# Fitting a nanobody to a DUF3291 protein

A leucine on a loop marks this site on the target, a bacterial DUF3291 domain-containing protein. Nearby lie a helical stretch rich in aromatic residues and the target's N-terminal tail.

Target: MPAIPWRTFGAPDPNGDFAALLSYLPLKSYWRVFPFFFYTAQVMKQLASARGLLGYALLARPLSKRFWTLSAWKNGEALRAFVQHPPHLRIMTALAPHMDKTKFIRWTVKGSQLPLQWDHALERFDGNHTTKDG

Starting nanobody: QVQLQESGGGLVQPGGSLRLSCIASGRISSIYEMGWFRQVPGKERTFVSGIELSSGKTYYVNSVKGRFTISRDRAKNTVYLQMNSLKPEDTAVYYCAAFNILTFRAYWGQGTQVTVSS

Structure prediction before any mutation:
Amino acid sequence: MPAIPWRTFGAPDPNGDFAALLSYLPLKSYWRVFPFFFYTAQVMKQLASARGLLGYALLARPLSKRFWTLSAWKNGEALRAFVQHPPHLRIMTALAPHMDKTKFIRWTVKGSQLPLQWDHALERFDGNHTTKDG
Amino acid sequence: QVQLQESGGGLVQPGGSLRLSCIASGRISSIYEMGWFRQVPGKERTFVSGIELSSGKTYYVNSVKGRFTISRDRAKNTVYLQMNSLKPEDTAVYYCAAFNILTFRAYWGQGTQVTVSS
């Protein structure tokens, strides 16, 4: 399953506690895949300068209109500041009407568990999602 | 940095068949999904069919299921759309699209006209 590989932005204390986020972003229509790609490129630029980011990875399935983001942050405050800062804030506001059921899963990880692994993150997604066919 | 060239369009009677081809060239190593969209004048491009290049999994809009078949030849970096049982409503410019999921870039061909005339 091809994905953008984990990009590391920090050297966290292996014993420290850090905030992890998995976002699931399904689109209602194929028409929105192209703006979504453009917006994702802008968000990647924002991530490159985001304070408190430890790393991120992305997974895209345009033909099924499904997108995932995986990230780790110094703490929840850093994550919240990124989410609420433009362009991410403006982009999510513009995209929200065109998305199916989104899901956001947060948990705490030790620094020794970074980089986050897609298999482990997607297992949390399946366990928190009500779909049984998974 | 990725070029897509469509071919195979033309004029055909209802019930006829056409086979579209899309050849990808340039920096194609990170292209994982390719597909076909179509556009009628005055309207937006709409999805027709797509294929995951590695797995071969295919996708179709409901209106073409059973009539259109998408395939790929990985050695030739080419995707095909076999269009059977063509209807007047299939008349459109057909565009090949390719997705680089590592850089989040989408690429388009210049399009090929398909006309189904009753």
């Amino acid at each position: 399953m091809p994905a953008i590989p984990w990009r590391t932005f920090g050297a966290p204390d292996p014993n420290g506690d850090f905030a992890a986020l998995l976002s699931y972003l399904p689109l209602k229509s194929y028409w929105r895949v192209f703006p979504f790609f453009f917006y994702t490129a802008q968000v990647m630029k924002q991530l490159a300068s985001a304070r408190g980011l430890l790393g991120y990875a992305l997974l895209a399935r345009p033909l099924s209109k499904r997108f995932w983001t995986l990230s780790a942050w110094k703490n929840g405050e850093a994550l919240r500041a990124f989410v609420q800062h433009p362009p991410h804030l403006r982009i999510m506001t513009a995209l929200a009407p065109h998305m199916d059921k989104t899901k956001f899963i947060r948990w705490t990880v030790k620094g020794s568990q970074l980089p986050l692994q897609w298999d482990h993150a997607l297992e949390r997604f399946d366990g928190n999602h009500t779909t049984k066919d998974g | 940095q990725v070029q897509l060239q469509e071919s195979g369009g033309g004029l055909v009677q209802p019930g006829g068949s056409l086979r579209l081809s899309c050849i990808a060239s340039g920096r194609i190593s990170s292209i994982y999904e390719m597909g076909w969209f179509r556009q009628v004048p005055g309207k937006e491009r709409t999805f027709v069919s797509g294929i995951e290049l590695s797995s071969g999994k295919t996708y179709y809009v409901n209106s073409v299921k059973g009539r259109f078949t998408i395939s790929r030849d990985r050695a030739k970096n080419t995707v095909y759309l076999q269009m059977n049982s063509l209807k007047p409503e299939d008349t459109a410019v057909y565009y090949c699209a390719a997705f680089n999921i590592l850089t989040f870039r989408a690429y388009w061909g210049q399009g090929t006209q398909v006309t189904v005339s009753s």

Numbering is sequential along each chain and follows no antibody scheme. All structures and binding outcomes here are computed, and none has been measured.

At the start, binder E33 and Y59 meet that leucine, target L63, while the binder's CDR3 loop spans the tail and helical residues such as target F34 and F37. Each trial modifies the running best, initially this design.

## Trial 1

If the binder carried G50P, Y59F and L102Y, would its predicted binding get stronger?

Result: No, it is predicted to weaken greatly.

In CDR2, G50 grazes target L63 and Y59 rests against it, while L102 in CDR3 meets target I4. Proline restricts the backbone and tyrosine adds bulk, but the variant has no reliable pose to reveal which replacement matters. All are discarded.

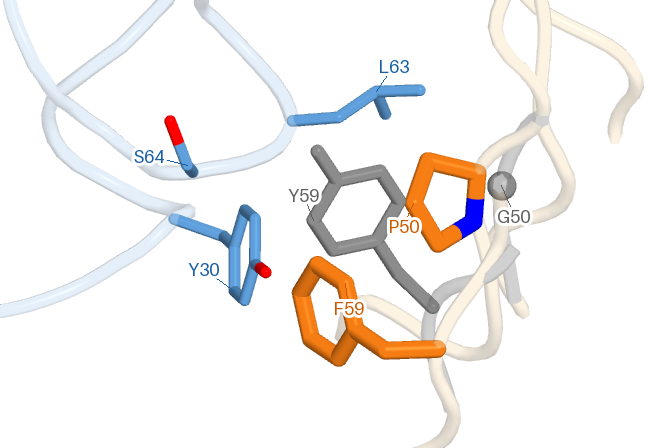
Y59F and G50P are overlaid on the earlier pose near target Y30, L63 and S64, with old side chains gray, new ones orange and target residues blue. Only one of the repeated predictions is pictured each time, with dashes for its possible hydrogen bonds; the text goes by what most predictions agree on, which may be fewer bonds.

## Trial 2

Might the Y59F, F99L and L102F variant be expected to bind more poorly?

Result: Yes, far poorer binding is expected.

F99 in CDR3 lies against target F34, F37 and P62, a patch that leucine may fill less well. However, the binder also loses the Y59 hydroxyl and gains a ring at 102, and its uncertain placement leaves the cause open. The starting design stays.

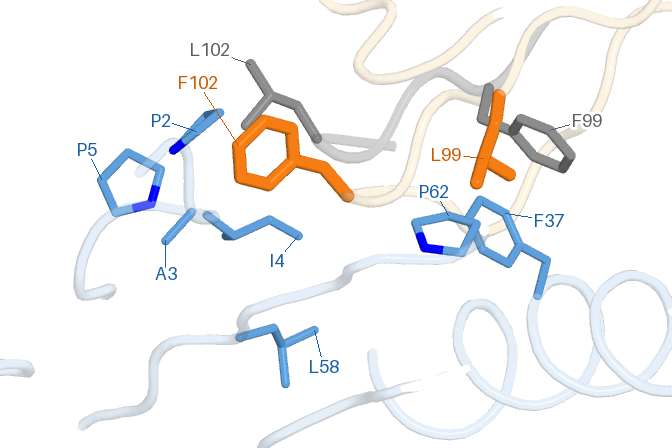
F99L and L102F are overlaid on the earlier pose near target I4, F37 and P62.

## Trial 3

Up, down or flat: predicted binding after I101V, L102G and F104W?

Result: Up, and all three CDR3 replacements carry forward.

W104 keeps the phenylalanine's contacts with target I4, F37, T40, L58 and A60, reaches M44 and F67, and hydrogen-bonds to T40. The smaller V101 keeps target P2 but releases A60 and P62, and G102 only brushes target I4. Tryptophan's larger ring and NH plausibly suit this mostly hydrophobic pocket, though its effect is not isolated.

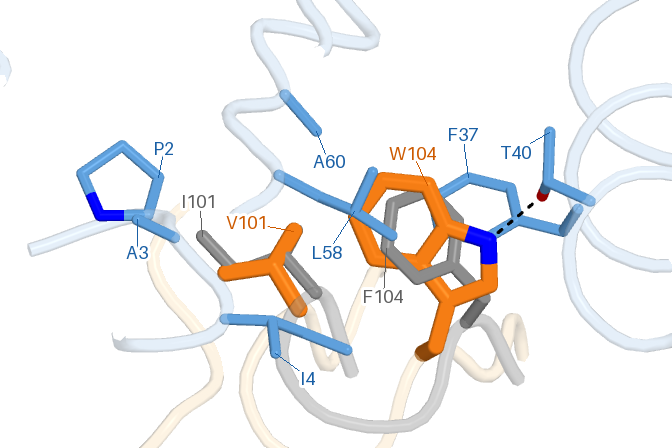
F104W and I101V appear with target P2, I4, F37, T40, L58 and A60.

## Trial 4

How would you characterise the predicted outcome of Y32W, E33D and G50N?

Result: Severely impaired binding is predicted.

In CDR1, Y32 touches target P2, and E33 hydrogen-bonds to the backbone of target L63. Aspartate may be too short for that bond, or the larger residues at 32 and 50 may crowd the interface. No dependable pose settles this, and the running best stands.

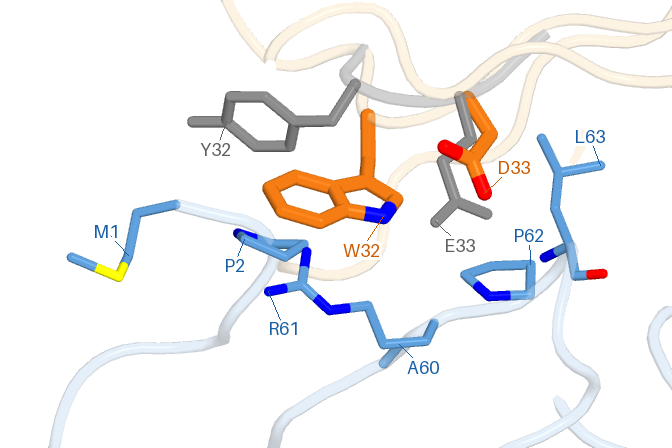
E33D and Y32W are overlaid on the earlier pose near target P2, R61 and L63.

## Trial 5

I need a binder at least as good as the running best. Is the Y32H, M34L and F99G variant predicted to clear that bar?

Result: No, it falls far short and is dropped.

Glycine removes the ring that F99 sets against target V33, F34, F37 and P62, probably a costly loss. Yet binder Y32, on target P2, and M34, at the edge of target L63, change too, and the variant cannot be placed reliably.

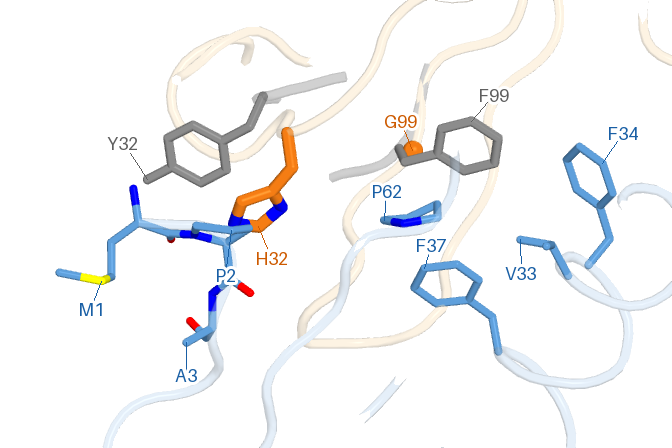
F99G and Y32H are overlaid on the earlier pose near target P2, F34, F37 and P62.

## Trial 6

If the binder carried E33Q alone, would its predicted binding get stronger?

Result: No, it is predicted to weaken sharply, so E33 stays.

Binder E33 lies against target L63 and bonds to its backbone, whereas the variant has no trustworthy pose. Glutamine keeps the length but exchanges the carboxylate for a neutral amide, suggesting that charge or strong hydrogen-bond acceptance matters here.

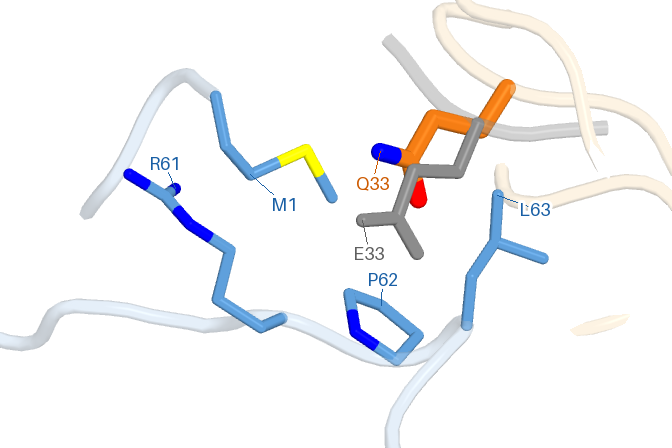
E33Q appears with target M1, R61, P62 and L63.

## Trial 7

Might the E52G, N100R and T103S variant be expected to bind more poorly?

Result: No, better binding is expected, and it becomes the running best.

In CDR3, R100 now skims target A3 and S103 skims A3 and I4, where their predecessors make no steady contact. CDR2 position 52 still grazes target L63. Binder Y32 shifts from target P2 to A3, A60 and P62, while binder F37 and R45 release target Y30 and W31, respectively. The gain may reflect this resettling, with no single replacement identifiable as its source.

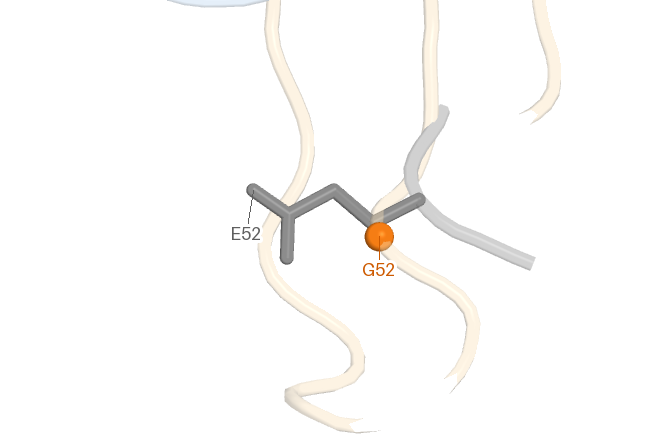
E52G appears with no target residue close enough to draw.

## Trial 8

Up, down or flat: predicted binding after E33Q, V101I and G102N?

Result: Far down, so none is kept.

In the running best, V101 contacts target M1 and P5, and G102 forms a backbone-to-backbone hydrogen bond with target A3. The variant's contacts are uncertain. E33Q alone is already damaging, so this trial says little about the two CDR3 replacements.

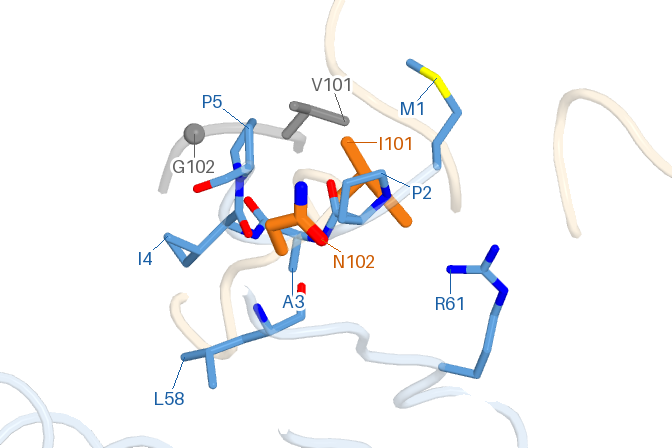
G102N and V101I are overlaid on the earlier pose near target M1, A3 and P5.

## Trial 9

How would you characterise the predicted outcome of G50F and Y59V?

Result: Greatly impaired binding is predicted, and both are rejected.

F50 reaches target Y30, P62 and L63, while V59 keeps L63 and trades S64 for Y30. Despite further new contacts elsewhere, binder E33 loses target R61, binder F47 loses target L63, and W104 loses a hydrogen bond to the target F37 backbone. The added ring may push the binder away from more valuable interactions.

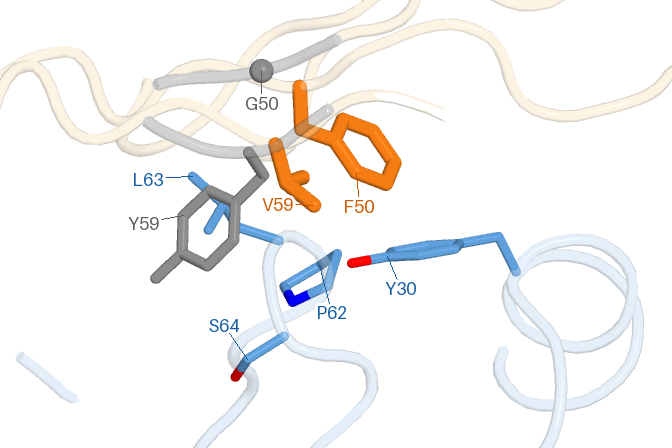
G50F and Y59V appear with target Y30, P62, L63 and S64.

## Trial 10

Is the I28T and I51L variant predicted to be at least as good as the running best?

Result: Yes, it surpasses it, and both replacements carry forward.

CDR1 position 28 makes no lasting target contact before or after, and CDR2 position 51 still only brushes target L63. Binder F37 and F99 newly press against that leucine, so the benefit may be indirect.

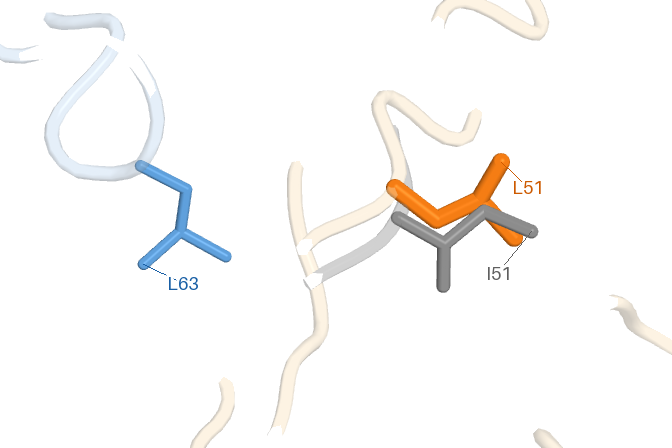
I51L appears with target L63.

## Trial 11

If the binder carried V101S, would its predicted binding get stronger?

Result: Yes, it is predicted to strengthen, and S101 is kept.

Valine contacts target M1 and P5. Serine keeps M1, gives up P5 and hydrogen-bonds to the backbone of target P2. A small polar group seems to suit the tail's available backbone better than extra hydrophobic surface does.

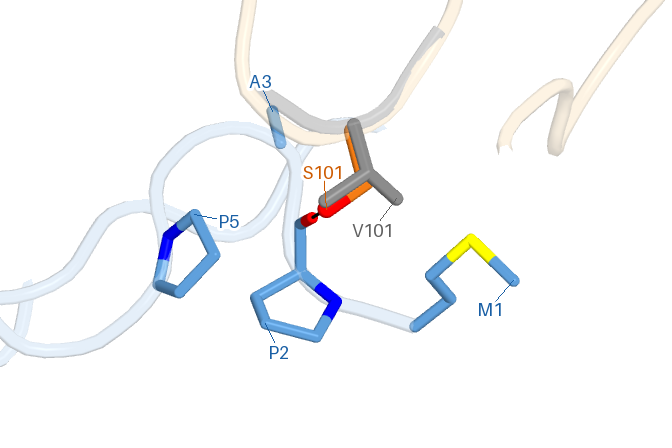
V101S appears with target M1, P2, A3 and P5.

## Trial 12

Might the S30P and E33D variant be expected to bind more poorly?

Result: Yes, much poorer binding is expected, and neither is kept.

In CDR1, P30 makes firmer contact with target M1 than serine does. D33 still touches target L63 but loses the backbone hydrogen bond and the contact with target R61. Binder F37, F47 and F99 also lose L63. Aspartate's shorter reach is a likely cause, although proline may contribute.

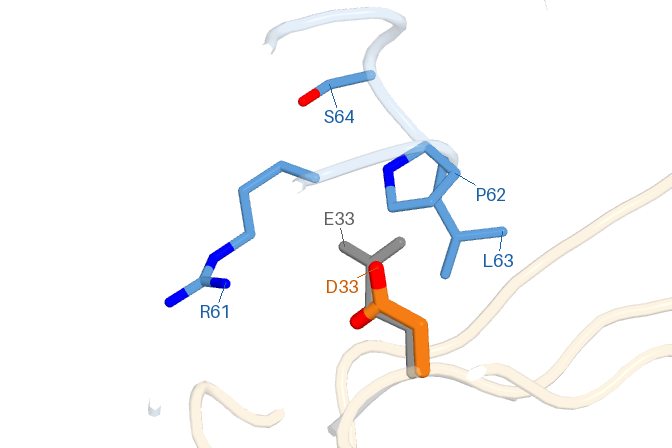
E33D appears with target R61, P62, L63 and S64.

## Trial 13

Up, down or flat: predicted binding after L51M?

Result: About flat, so L51 stays.

Both side chains make only glancing contact with target L63. Exchanging similarly sized hydrophobic residues at this peripheral CDR2 position apparently changes little.

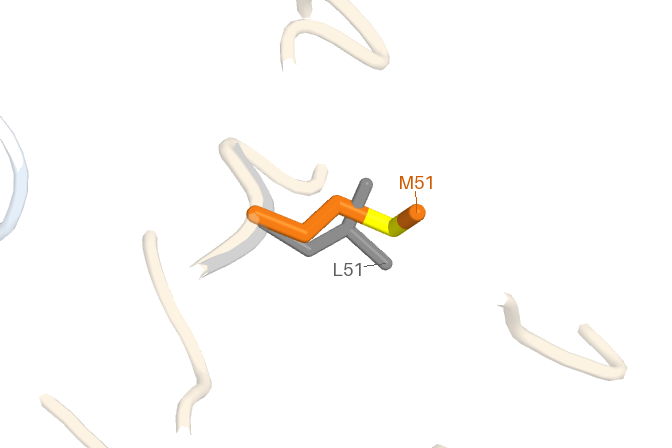
L51M appears with no target residue close enough to draw.

## Trial 14

How would you characterise the predicted outcome of S29R and S30D?

Result: Predicted binding is essentially unchanged, and the serines stay.

Both CDR1 positions merely skim target M1, before and after. The new charges probably face solvent rather than a target partner.

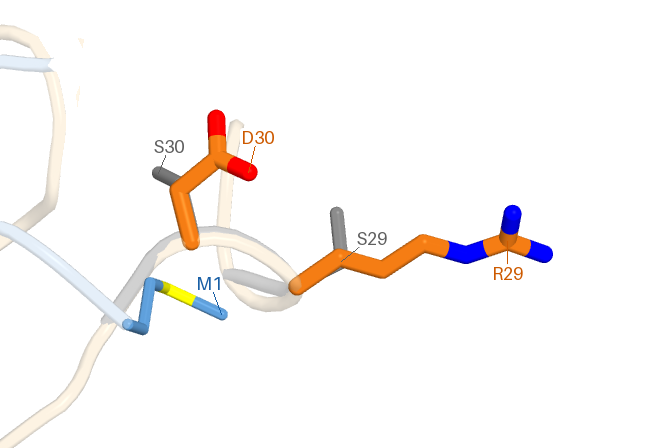
S29R and S30D appear with target M1.

## Trial 15

The running best sets the bar. Is the G102V variant predicted to clear it?

Result: No, it falls short, so G102 stays.

Valine preserves the backbone hydrogen bond with target A3 and adds contact with target P5, so the contacts do not explain the decline. Glycine may allow a CDR3 shape that a branched side chain strains.

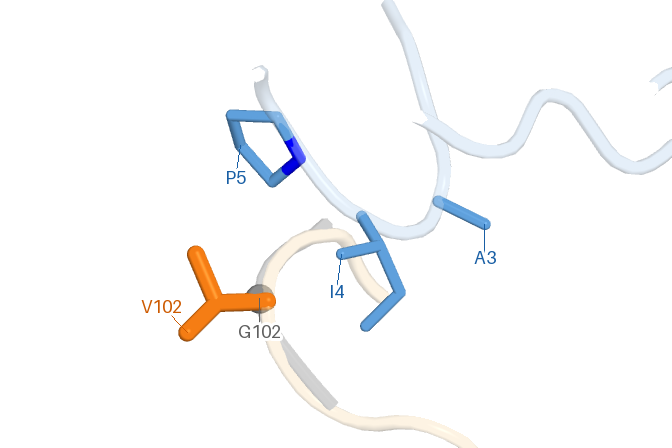
G102V appears with target A3, I4 and P5.

## The final design and its interface

The overall best comes from trial 11 and is predicted to bind far better than the start, with a confidently modelled interface. It carries I28T, I51L, E52G, N100R, I101S, L102G, T103S and F104W.

Final nanobody: QVQLQESGGGLVQPGGSLRLSCIASGRTSSIYEMGWFRQVPGKERTFVSGLGLSSGKTYYVNSVKGRFTISRDRAKNTVYLQMNSLKPEDTAVYYCAAFRSGSWRAYWGQGTQVTVSS

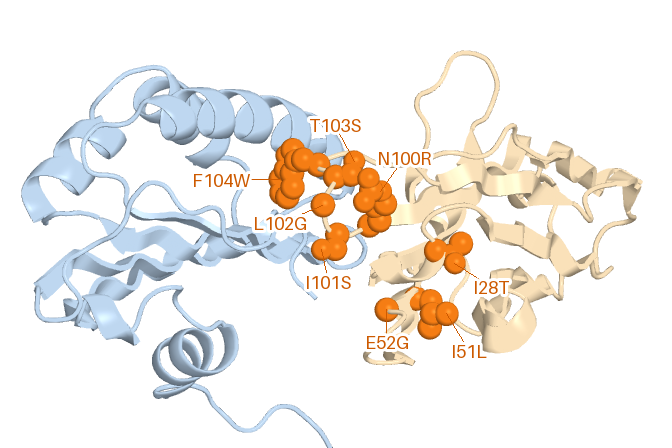
The final complex shows the target in pale blue and the binder in pale orange, with side chains that differ from the start as orange spheres.

The predictions favor glutamate at binder position 33, reaching target R61 and the L63 backbone, with binder aromatics F37, F47, Y59 and F99 around that leucine. F99 also meets target F34 and F37, and the favored designs put tryptophan at 104 in the pocket lined by target T40, M44 and F67. Along the target's tail, they favor serine at 101 and glycine at 102, small residues that hydrogen-bond to its backbone.

The predictions argue against glutamine at 33 and valine at 102. Less directly, because these replacements come only in combinations, they also discourage shortening E33, enlarging G50 or removing the ring of F99.